# Changing a minibinder against a WLM domain-containing protein

A tryptophan, with its broad indole ring, is the most distinctive residue of this site on a WLM domain-containing protein from a marine sediment metagenome. The binder is a helical miniprotein of 68 residues. Every structure and binding outcome described here is computed, not measured.

Target sequence: MALTCEKCGGIAVHSDGTITCGCTLTNNMGCMGESEIEDFAETVLRKCGYVHAMKWTTAGDILIGDTIYIDESHINEYPWQVKQVVLHEIAHIDTWPQDDRHGELFHKRYAELVLRFLGAKSDVK

Starting binder: SVELAKEMFMKVANAKNKEEVLKILEEYANELPREDAIALLYNELGQYAGKDKELVNKIKDLIKKKLQ

Co-folded model of the target and the binder:
């Protein structure tokens, strides 16, 4: 059985280790739309206790002040592509600025977020 | 754990080629609890999607192995 759907590229992993293709989970196929990305970002920000907001941009993904900007090109990408982008920008909130931009502190925070929000644990909806 | 995942990310960032990336991913996937390994492999899958189909397919194989 294929781990990912060749049509949508999505991976659905449940806490019990079962896998279902994104195509079979929702009848709405495998891409994250604008509102799904916003909901994911808001969920992570709220659960981490950050005051930050997410906004869309055409100038690339970046954290500026209290706003994470996510490039519109990610709309309709596969869930696993978009979620890692969102977590990457959120990882900068407590680690910016760093001596080398993506140093040890950034990678530790990023690891925390990935394990918490991309894992098959209870914090993943 | 978080420390192992951090080590993995830092090693991947310094890897010289895709073969070294895959070696690192497999090594750390074997050291981590099953669910943590899957999350990290899923994250790495996102890094290469649309950029390196061969690497993506090999990462998918690692995820499949961990789920069996």
């Amino acid at each position: 059985m294929a781990l990912t759907c060749e049509k949508c590229g999505g991976i659905a992993v449940h806490s019990d280790g079962t896998i279902t293709c994104g195509c079979t989970l929702t009848n709405n196929m495998g891409c994250m739309g604008e509102s799904e990305i916003e909901d994911f970002a808001e969920t992570v920000l709220r659960k981490c206790g950050y005051v930050h907001a997410m906004k869309w941009t055409t100038a690339g993904d970046i954290l500026i002040g209290d706003t994470i900007y996510i490039d519109e090109s990610h709309i309709n990408e596969y869930p696993w592509q978009v979620k890692q982008v969102v977590l990457h920008e959120i990882a900068h909130i407590d680690t910016w600025p760093q001596d080398d931009r993506h140093g040890e502190l950034f990678h530790k925070r990023y690891a925390e977020l990935v394990l918490r929000f991309l894992g098959a644990k209870s914090d993943v909806k | 754990s978080v420390e192992l995942a951090k080590e993995m990310f830092m090693k991947v960032a310094n890897a010289k080629n895709k073969e070294e990336v895959l070696k690192i991913l497999e090594e750390y996937a074997n050291e981590l609890p099953r669910e943590d390994a899957i999350a990290l492999l899923y994250n790495e899958l996102g890094q290469y999607a649309g950029k390196d189909k061969e690497l993506v397919n090999k990462i998918k194989d690692l995820i499949k192995k961990k789920l069996q």

At the start, the binder's first helix lies against the target helix bearing Glu104, His107 and Lys108, while its third helix runs from target Leu115 to that tryptophan, Trp80. Each design changes the binder and is compared with the baseline, the best design so far. Changes carry forward only when a design becomes the baseline.

## Design 1: lysine 6 to histidine, leucine 45 to glutamine, glycine 46 to glutamate

Binder Lys6 forms a salt bridge with target Glu104 and lies against His107 and Lys108. Leu45 rests on target Trp80, while Gly46 grazes Trp80, Gln81 and Gln84.

The result is a large predicted loss, with no reliable placement of the binder. Glutamate may not fit where glycine sat, but any of the changes could be responsible.

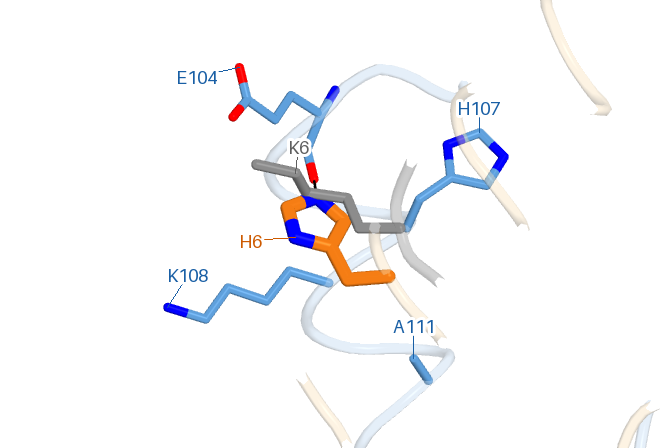
Lysine 6 to histidine, with the old side chain gray, the new one orange, and target Glu104, His107, Lys108 and Ala111 blue. The close-ups each come from a single predicted structure, whose polar contacts are dashed; the text counts only contacts that most of the models share.

## Design 2: leucine 40 to tyrosine

Leu40, in the binder's third helix, makes a hydrophobic contact with target Leu115.

Tyrosine is computed to be strongly unfavorable, and no convincing complex emerges. Its long, rigid ring and polar hydroxyl probably fit poorly in a space that suits leucine.

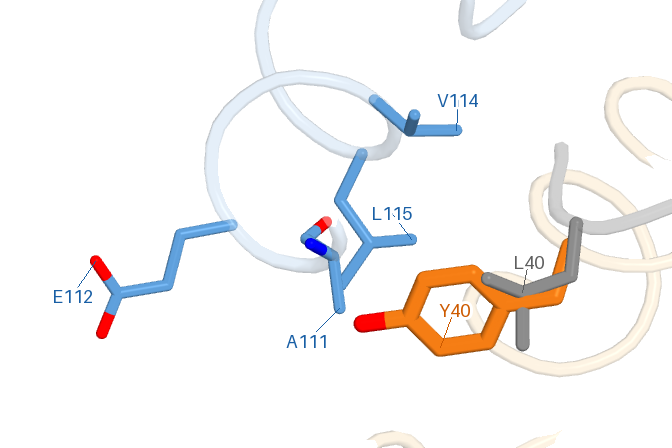
Leucine 40 to tyrosine, beside target Ala111, Glu112, Val114 and Leu115.

## Design 3: alanine 13 to glutamate

Ala13, in the binder's first helix, only just reaches target His107.

This change is expected to help, and the design becomes the baseline. Glu13 hydrogen-bonds to His107, suggesting that the longer side chain brings an acceptor within reach of the imidazole ring.

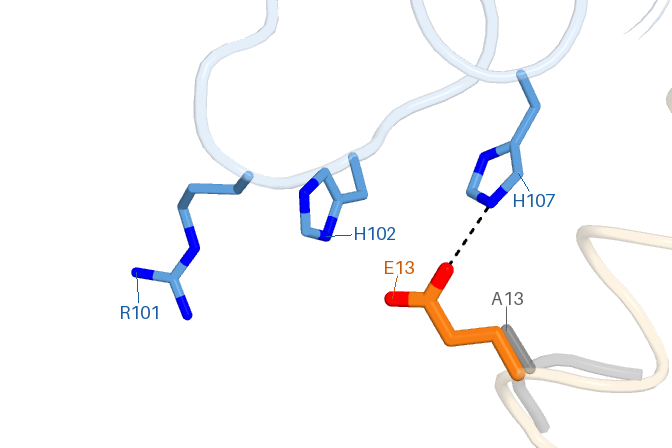
Alanine 13 to glutamate, near target Arg101, His102 and His107.

## Design 4: aspartate 61 to glutamine

Asp61, in the binder's fourth helix, has no lasting contact with the target.

Predicted binding is essentially unchanged. Gln61 also stays off the interface, which probably explains why, although binder Gln47 picks up a hydrogen bond to target Gln84.

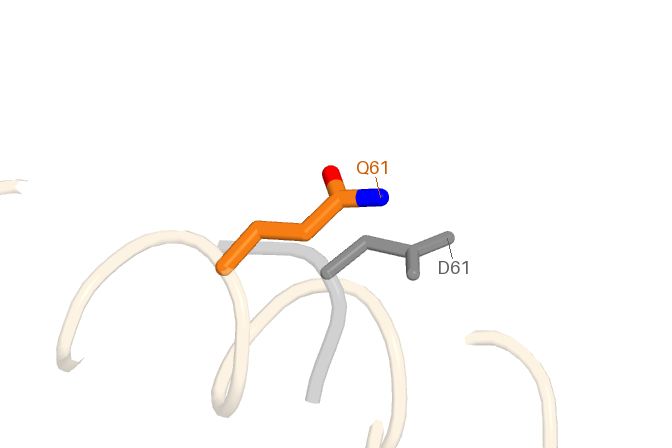
Aspartate 61 to glutamine, with no target residue near enough to draw.

## Design 5: leucine 32 to phenylalanine, asparagine 43 to threonine, lysine 60 to methionine

Binder Leu32 occupies a loop off the interface. Asn43 hydrogen-bonds to target Tyr110 and touches Val114 and Leu118, while Lys60 bonds to the backbone of target Gly17 and touches Ile19.

Together the changes give a predicted gain, and all enter the baseline. The binder shifts: Thr43 sits against target Gln84, Tyr110 and Val114, and binder Asp36 gains a hydrogen bond to the backbone of target Ala120. Neither Phe32 nor Met60 holds a contact. Threonine's methyl group may suit this partly hydrophobic patch, but its contribution is not isolated.

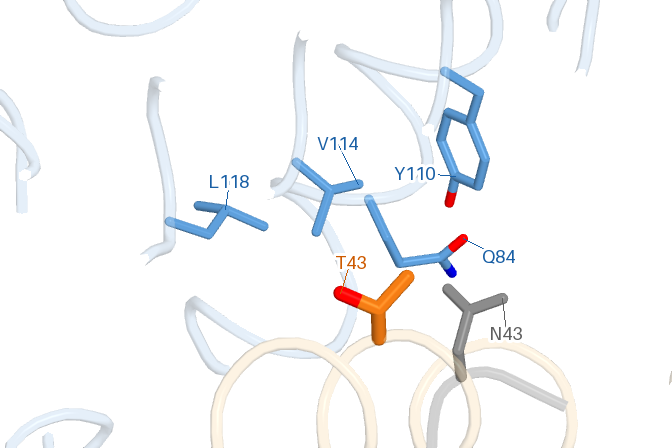
Asparagine 43 to threonine, among target Gln84, Tyr110, Val114 and Leu118.

## Design 6: glutamate 13 to serine, tyrosine 42 to arginine, lysine 58 to glutamate

Binder Glu13 bonds to target His107, Tyr42 leans on target Trp80, and Lys58 is off the interface.

The combination is computed to be neutral. Ser13 only brushes His107, Glu58 stays clear, and Arg42 keeps Trp80 while bonding to the backbone of target Ala2. As the binder shifts, its Gly46 backbone bonds to target Gln81, and its Ala49 leaves Trp80 and Gln81 for Ile19. The new contacts may offset those lost.

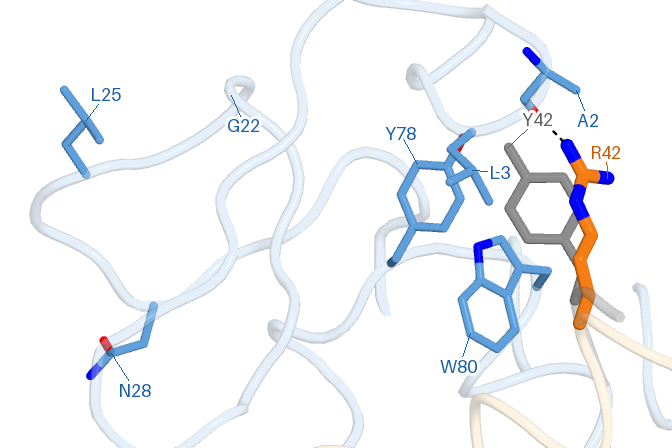
Tyrosine 42 to arginine, with target residues including Ala2, Leu25 and Trp80.

## Design 7: phenylalanine 9 to glutamate, glycine 46 to glutamate, methionine 60 to phenylalanine

Binder Phe9 nestles against target His107, Tyr110 and Ala111. The Gly46 backbone hydrogen-bonds to target Gln84, and Met60 has no regular partner.

These changes are expected to hurt badly, and the binder finds no dependable position. Burying a charge at position 9 and crowding position 46 are both plausible causes.

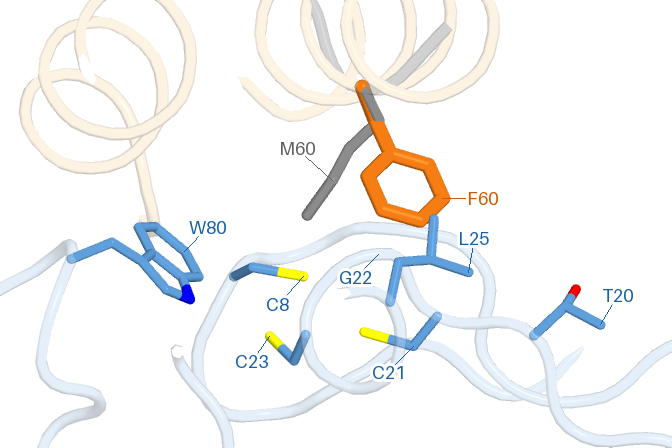
Methionine 60 to phenylalanine, laid onto the baseline's pose near target Cys21, Leu25 and Trp80.

## Design 8: phenylalanine 9 to serine, leucine 40 to valine

Binder Phe9 covers target His107, Tyr110 and Ala111, and Leu40 meets Leu115 farther along the same target helix.

A large predicted loss follows, leaving the bound arrangement uncertain. Both replacements are smaller and probably remove hydrophobic packing, though their effects cannot be separated.

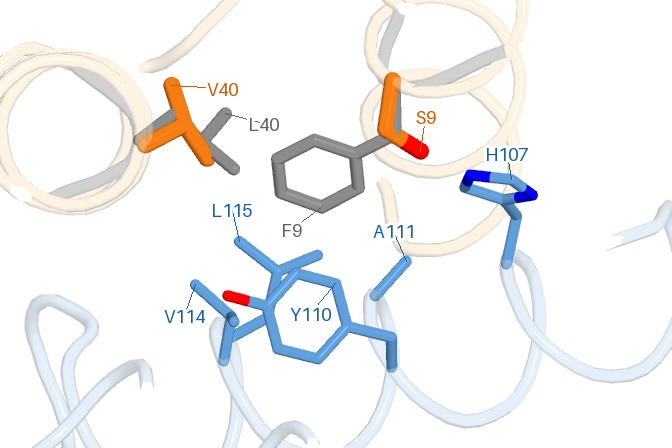
Phenylalanine 9 to serine and leucine 40 to valine, laid onto the baseline's pose beside target His107, Tyr110 and Leu115.

## Design 9: aspartate 36 to glutamate, tyrosine 42 to arginine, lysine 64 to isoleucine

Binder Asp36 touches target Leu115 and bonds to the Ala120 backbone. Tyr42 rests on target Trp80, and Lys64 makes no persistent contact.

This set is computed to be unfavorable. Glu36 keeps Leu115 but loses the hydrogen bond, and Arg42 trades Trp80 for target Thr26. Binder Thr43 also loses target Gln84. These losses seem to outweigh Ile64's new contact with target Leu25.

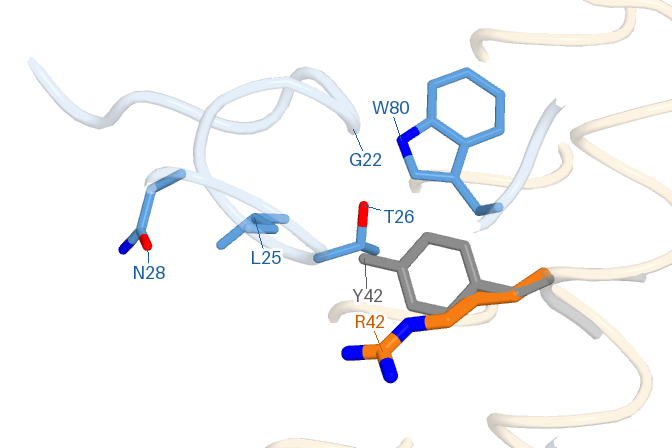
Tyrosine 42 to arginine, near target Gly22, Leu25, Thr26 and Trp80.

## Design 10: glutamine 47 to leucine, asparagine 57 to phenylalanine, methionine 60 to isoleucine

Binder Gln47 skims target Gln84 and Tyr110, while Asn57 and Met60 lack stable partners.

The prediction shows neither gain nor loss. The binder shifts, but Leu47 merely grazes Gln84, and Phe57 and Ile60 remain unengaged. Hydrophobic side chains presumably add little unless they settle against the target.

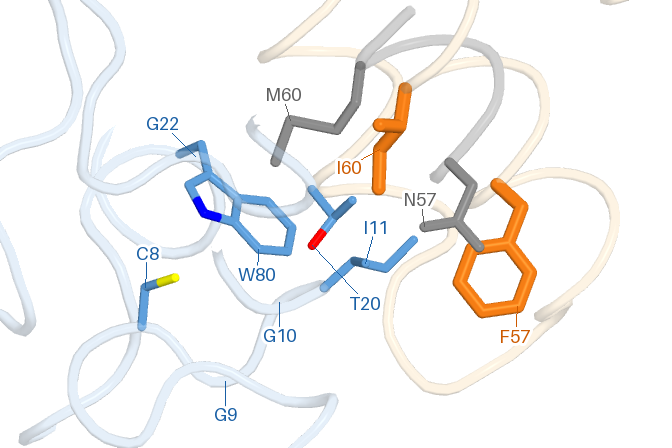
Methionine 60 to isoleucine and asparagine 57 to phenylalanine, with target Gly9, Ile11, Thr20 and Trp80.

## Design 11: leucine 45 to alanine, asparagine 57 to arginine

Binder Leu45 lies against target Trp80, whereas Asn57 is off the interface.

The pair is computed to be favorable and joins the baseline. Ala45 still touches Trp80, and binder Val56 and Met60 now reach it too. Arg57 only brushes target Gly9. The smaller alanine may let the fourth helix close around the indole, although arginine could also contribute.

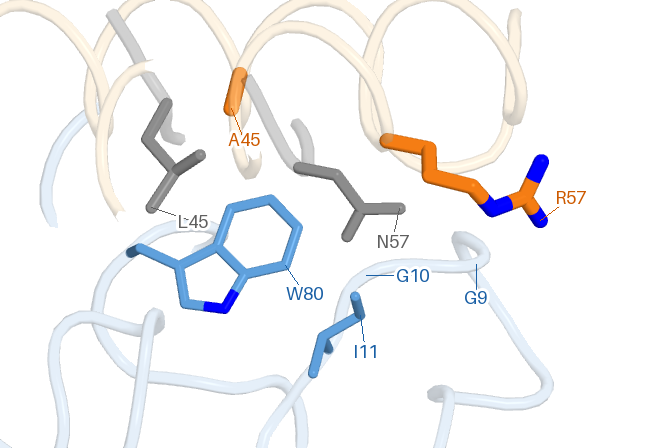
Leucine 45 to alanine and asparagine 57 to arginine, beside target Gly9, Gly10, Ile11 and Trp80.

## Design 12: tyrosine 42 to glutamine

In this baseline, binder Tyr42 hydrogen-bonds to the backbones of target Cys21 and Gly22 and lies against Leu25 and Trp80.

Glutamine is expected to make little difference. Gln42 touches target Thr26 and Trp80, while binder Lys64 and Leu67 take up contact with Leu25, perhaps compensating for the missing ring.

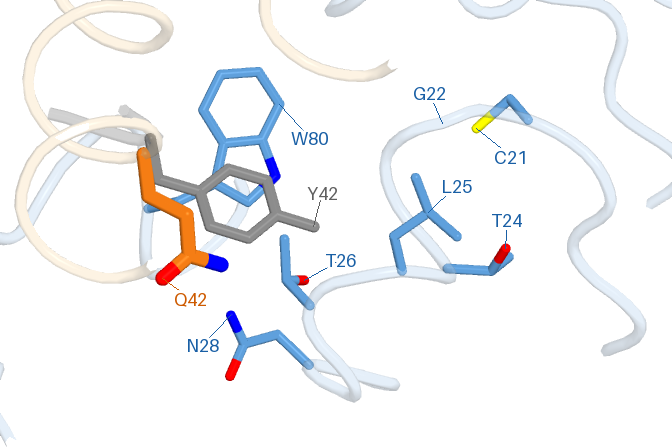
Tyrosine 42 to glutamine, among target Cys21, Gly22, Leu25, Thr26 and Trp80.

## Design 13: phenylalanine 9 to leucine, glycine 46 to glutamate

Binder Phe9 contacts target His107, Tyr110 and Ala111, and the Gly46 backbone bonds to target Gln84.

The predicted loss is large, with no trustworthy complex. Every design containing Glu46 has fared this way, suggesting too little room there, but that change never appears alone. Losing the aromatic ring at position 9 may matter too.

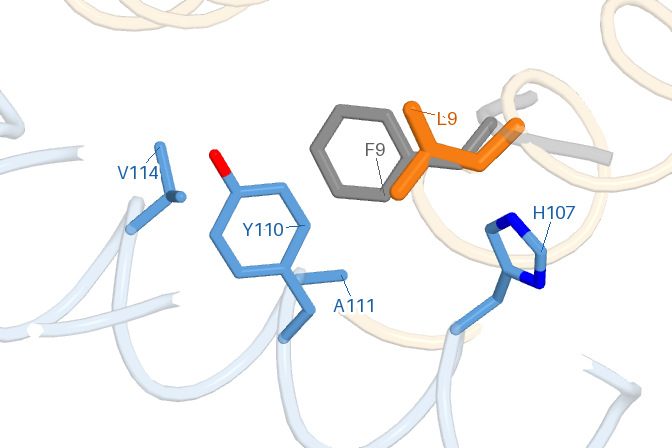
Phenylalanine 9 to leucine, against target His107, Tyr110, Ala111 and Val114.

## Design 14: tyrosine 42 to isoleucine, alanine 49 to glycine, leucine 67 to lysine

Binder Tyr42 spans target Cys21, Gly22, Leu25 and Trp80. Ala49, in a binder loop, touches target Trp80 and Gln81, and Leu67 meets target Thr20.

The changes are expected to hurt. Ile42 retains only Trp80, Gly49 scarcely reaches Gln81, and Lys67 disengages. Thinner packing at several positions is the likely cost.

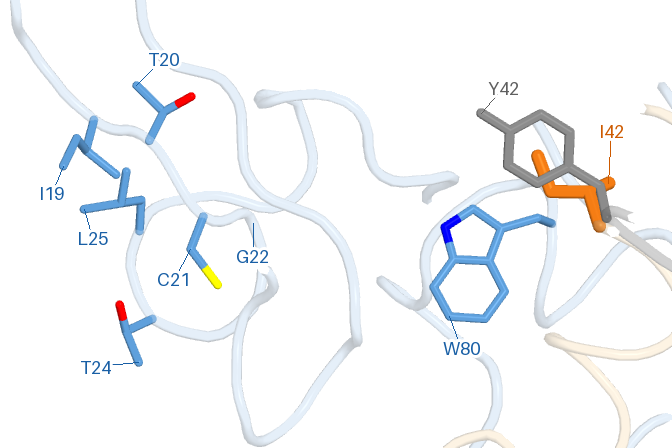
Tyrosine 42 to isoleucine, near target Thr20, Cys21, Gly22, Leu25 and Trp80.

## Design 15: lysine 6 to tyrosine, tyrosine 42 to glutamine

Binder Lys6 pairs with target Glu104 and lies along His107 and Lys108. Tyr42 contacts target Cys21, Gly22, Leu25 and Trp80.

The outcome is a predicted loss, even though Tyr6 hydrogen-bonds to Glu104 and Gln42 to target Thr26. Binder Glu3 loses its salt bridge to Lys108, Met10 loses Glu104, and Thr43 loses target Val114. Since Gln42 alone is neutral in the predictions, Tyr6 is implicated, by itself or in combination. Its bulk may disturb neighboring contacts.

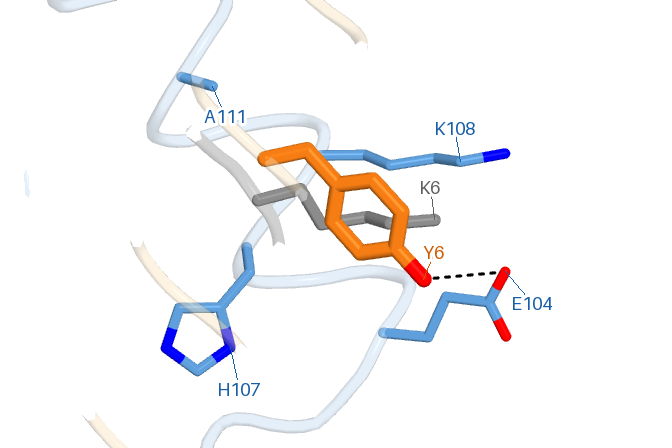
Lysine 6 to tyrosine, beside target Glu104, His107, Lys108 and Ala111.

## Design 16: lysine 6 to alanine, aspartate 61 to glutamine

Binder Lys6 supplies the salt bridge to target Glu104, while Asp61 has no target partner.

Computed binding stays about level. Ala6 still touches target His107 and Lys108, binder Val2 gains contact with Lys108, and Gln61 remains free. The salt bridge appears dispensable when the surrounding packing survives.

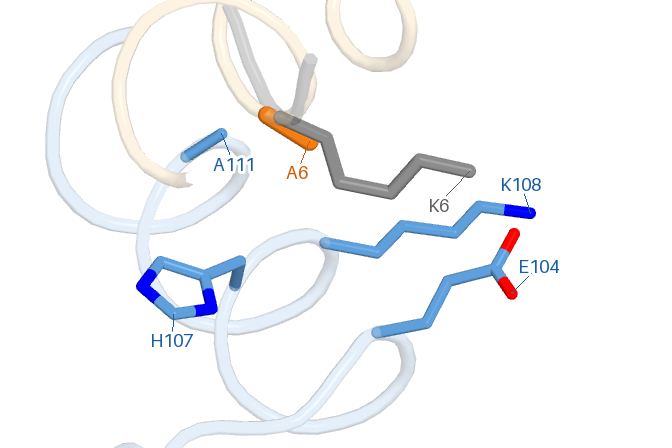
Lysine 6 to alanine, beside target Glu104, His107, Lys108 and Ala111.

## Design 17: glutamate 3 to aspartate

Glu3, near the start of the binder's first helix, forms a salt bridge with target Lys108.

No appreciable difference is predicted. Asp3 keeps the bridge, probably because the flexible lysine accommodates a shorter acid.

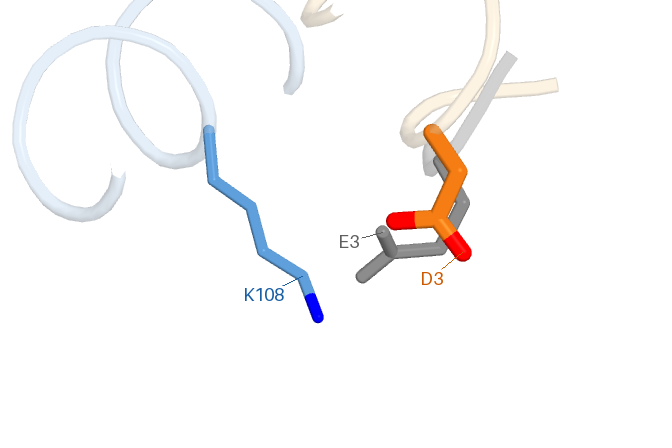
Glutamate 3 to aspartate, next to target Lys108.

## Design 18: isoleucine 38 to methionine, glutamine 47 to methionine

In the binder's third helix, Ile38 touches target Leu25, and Gln47 lightly brushes target Gln84 and Tyr110.

The pair is computed to be neutral. Met47 settles against Tyr110 while Met38 loses Leu25, so the effects may cancel.

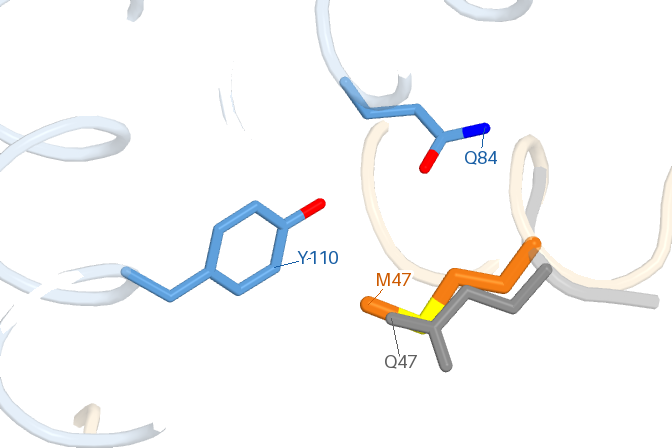
Glutamine 47 to methionine, near target Gln84 and Tyr110.

## The resulting binder

Design 11 is the best overall, with a large predicted gain over the start and a confidently modelled interface. It carries Glu13 from design 3, Phe32, Thr43 and Met60 from design 5, and its own Ala45 and Arg57.

Final binder: SVELAKEMFMKVENAKNKEEVLKILEEYANEFPREDAIALLYTEAGQYAGKDKELVRKIMDLIKKKLQ

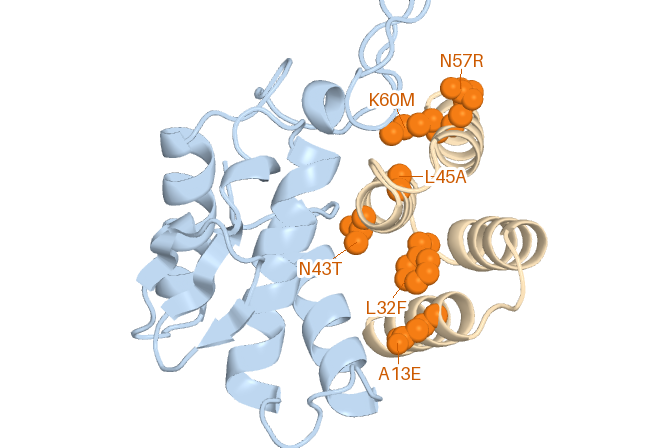
The final complex, with the target pale blue, the binder pale orange and the side chains that differ from the start as orange spheres.

## What this target wants from a binder

Along the target helix from His107 to Leu115, the predictions favor well-fitted hydrophobic side chains: phenylalanine at binder position 9 and leucine at 40, with a compact threonine at 43. At the edges they favor Glu13 reaching target His107, the only gain traced to a single change, and keeping Asp36 by the backbone of target Ala120. Either acid serves at position 3, and lysine or alanine at 6.

Around target Trp80, the favored arrangement has small binder residues at 45, 46 and 49, with Val56 and Met60 packing alongside. Position 42 accepts tyrosine or glutamine, both of which keep contact with the indole.

The predictions argue most directly against tyrosine at 40. Less certainly, because the changes come in combinations, they also disfavor glutamate at 46, replacing Phe9, a bulky ring at 6, and stripping several contacts around Trp80 at once.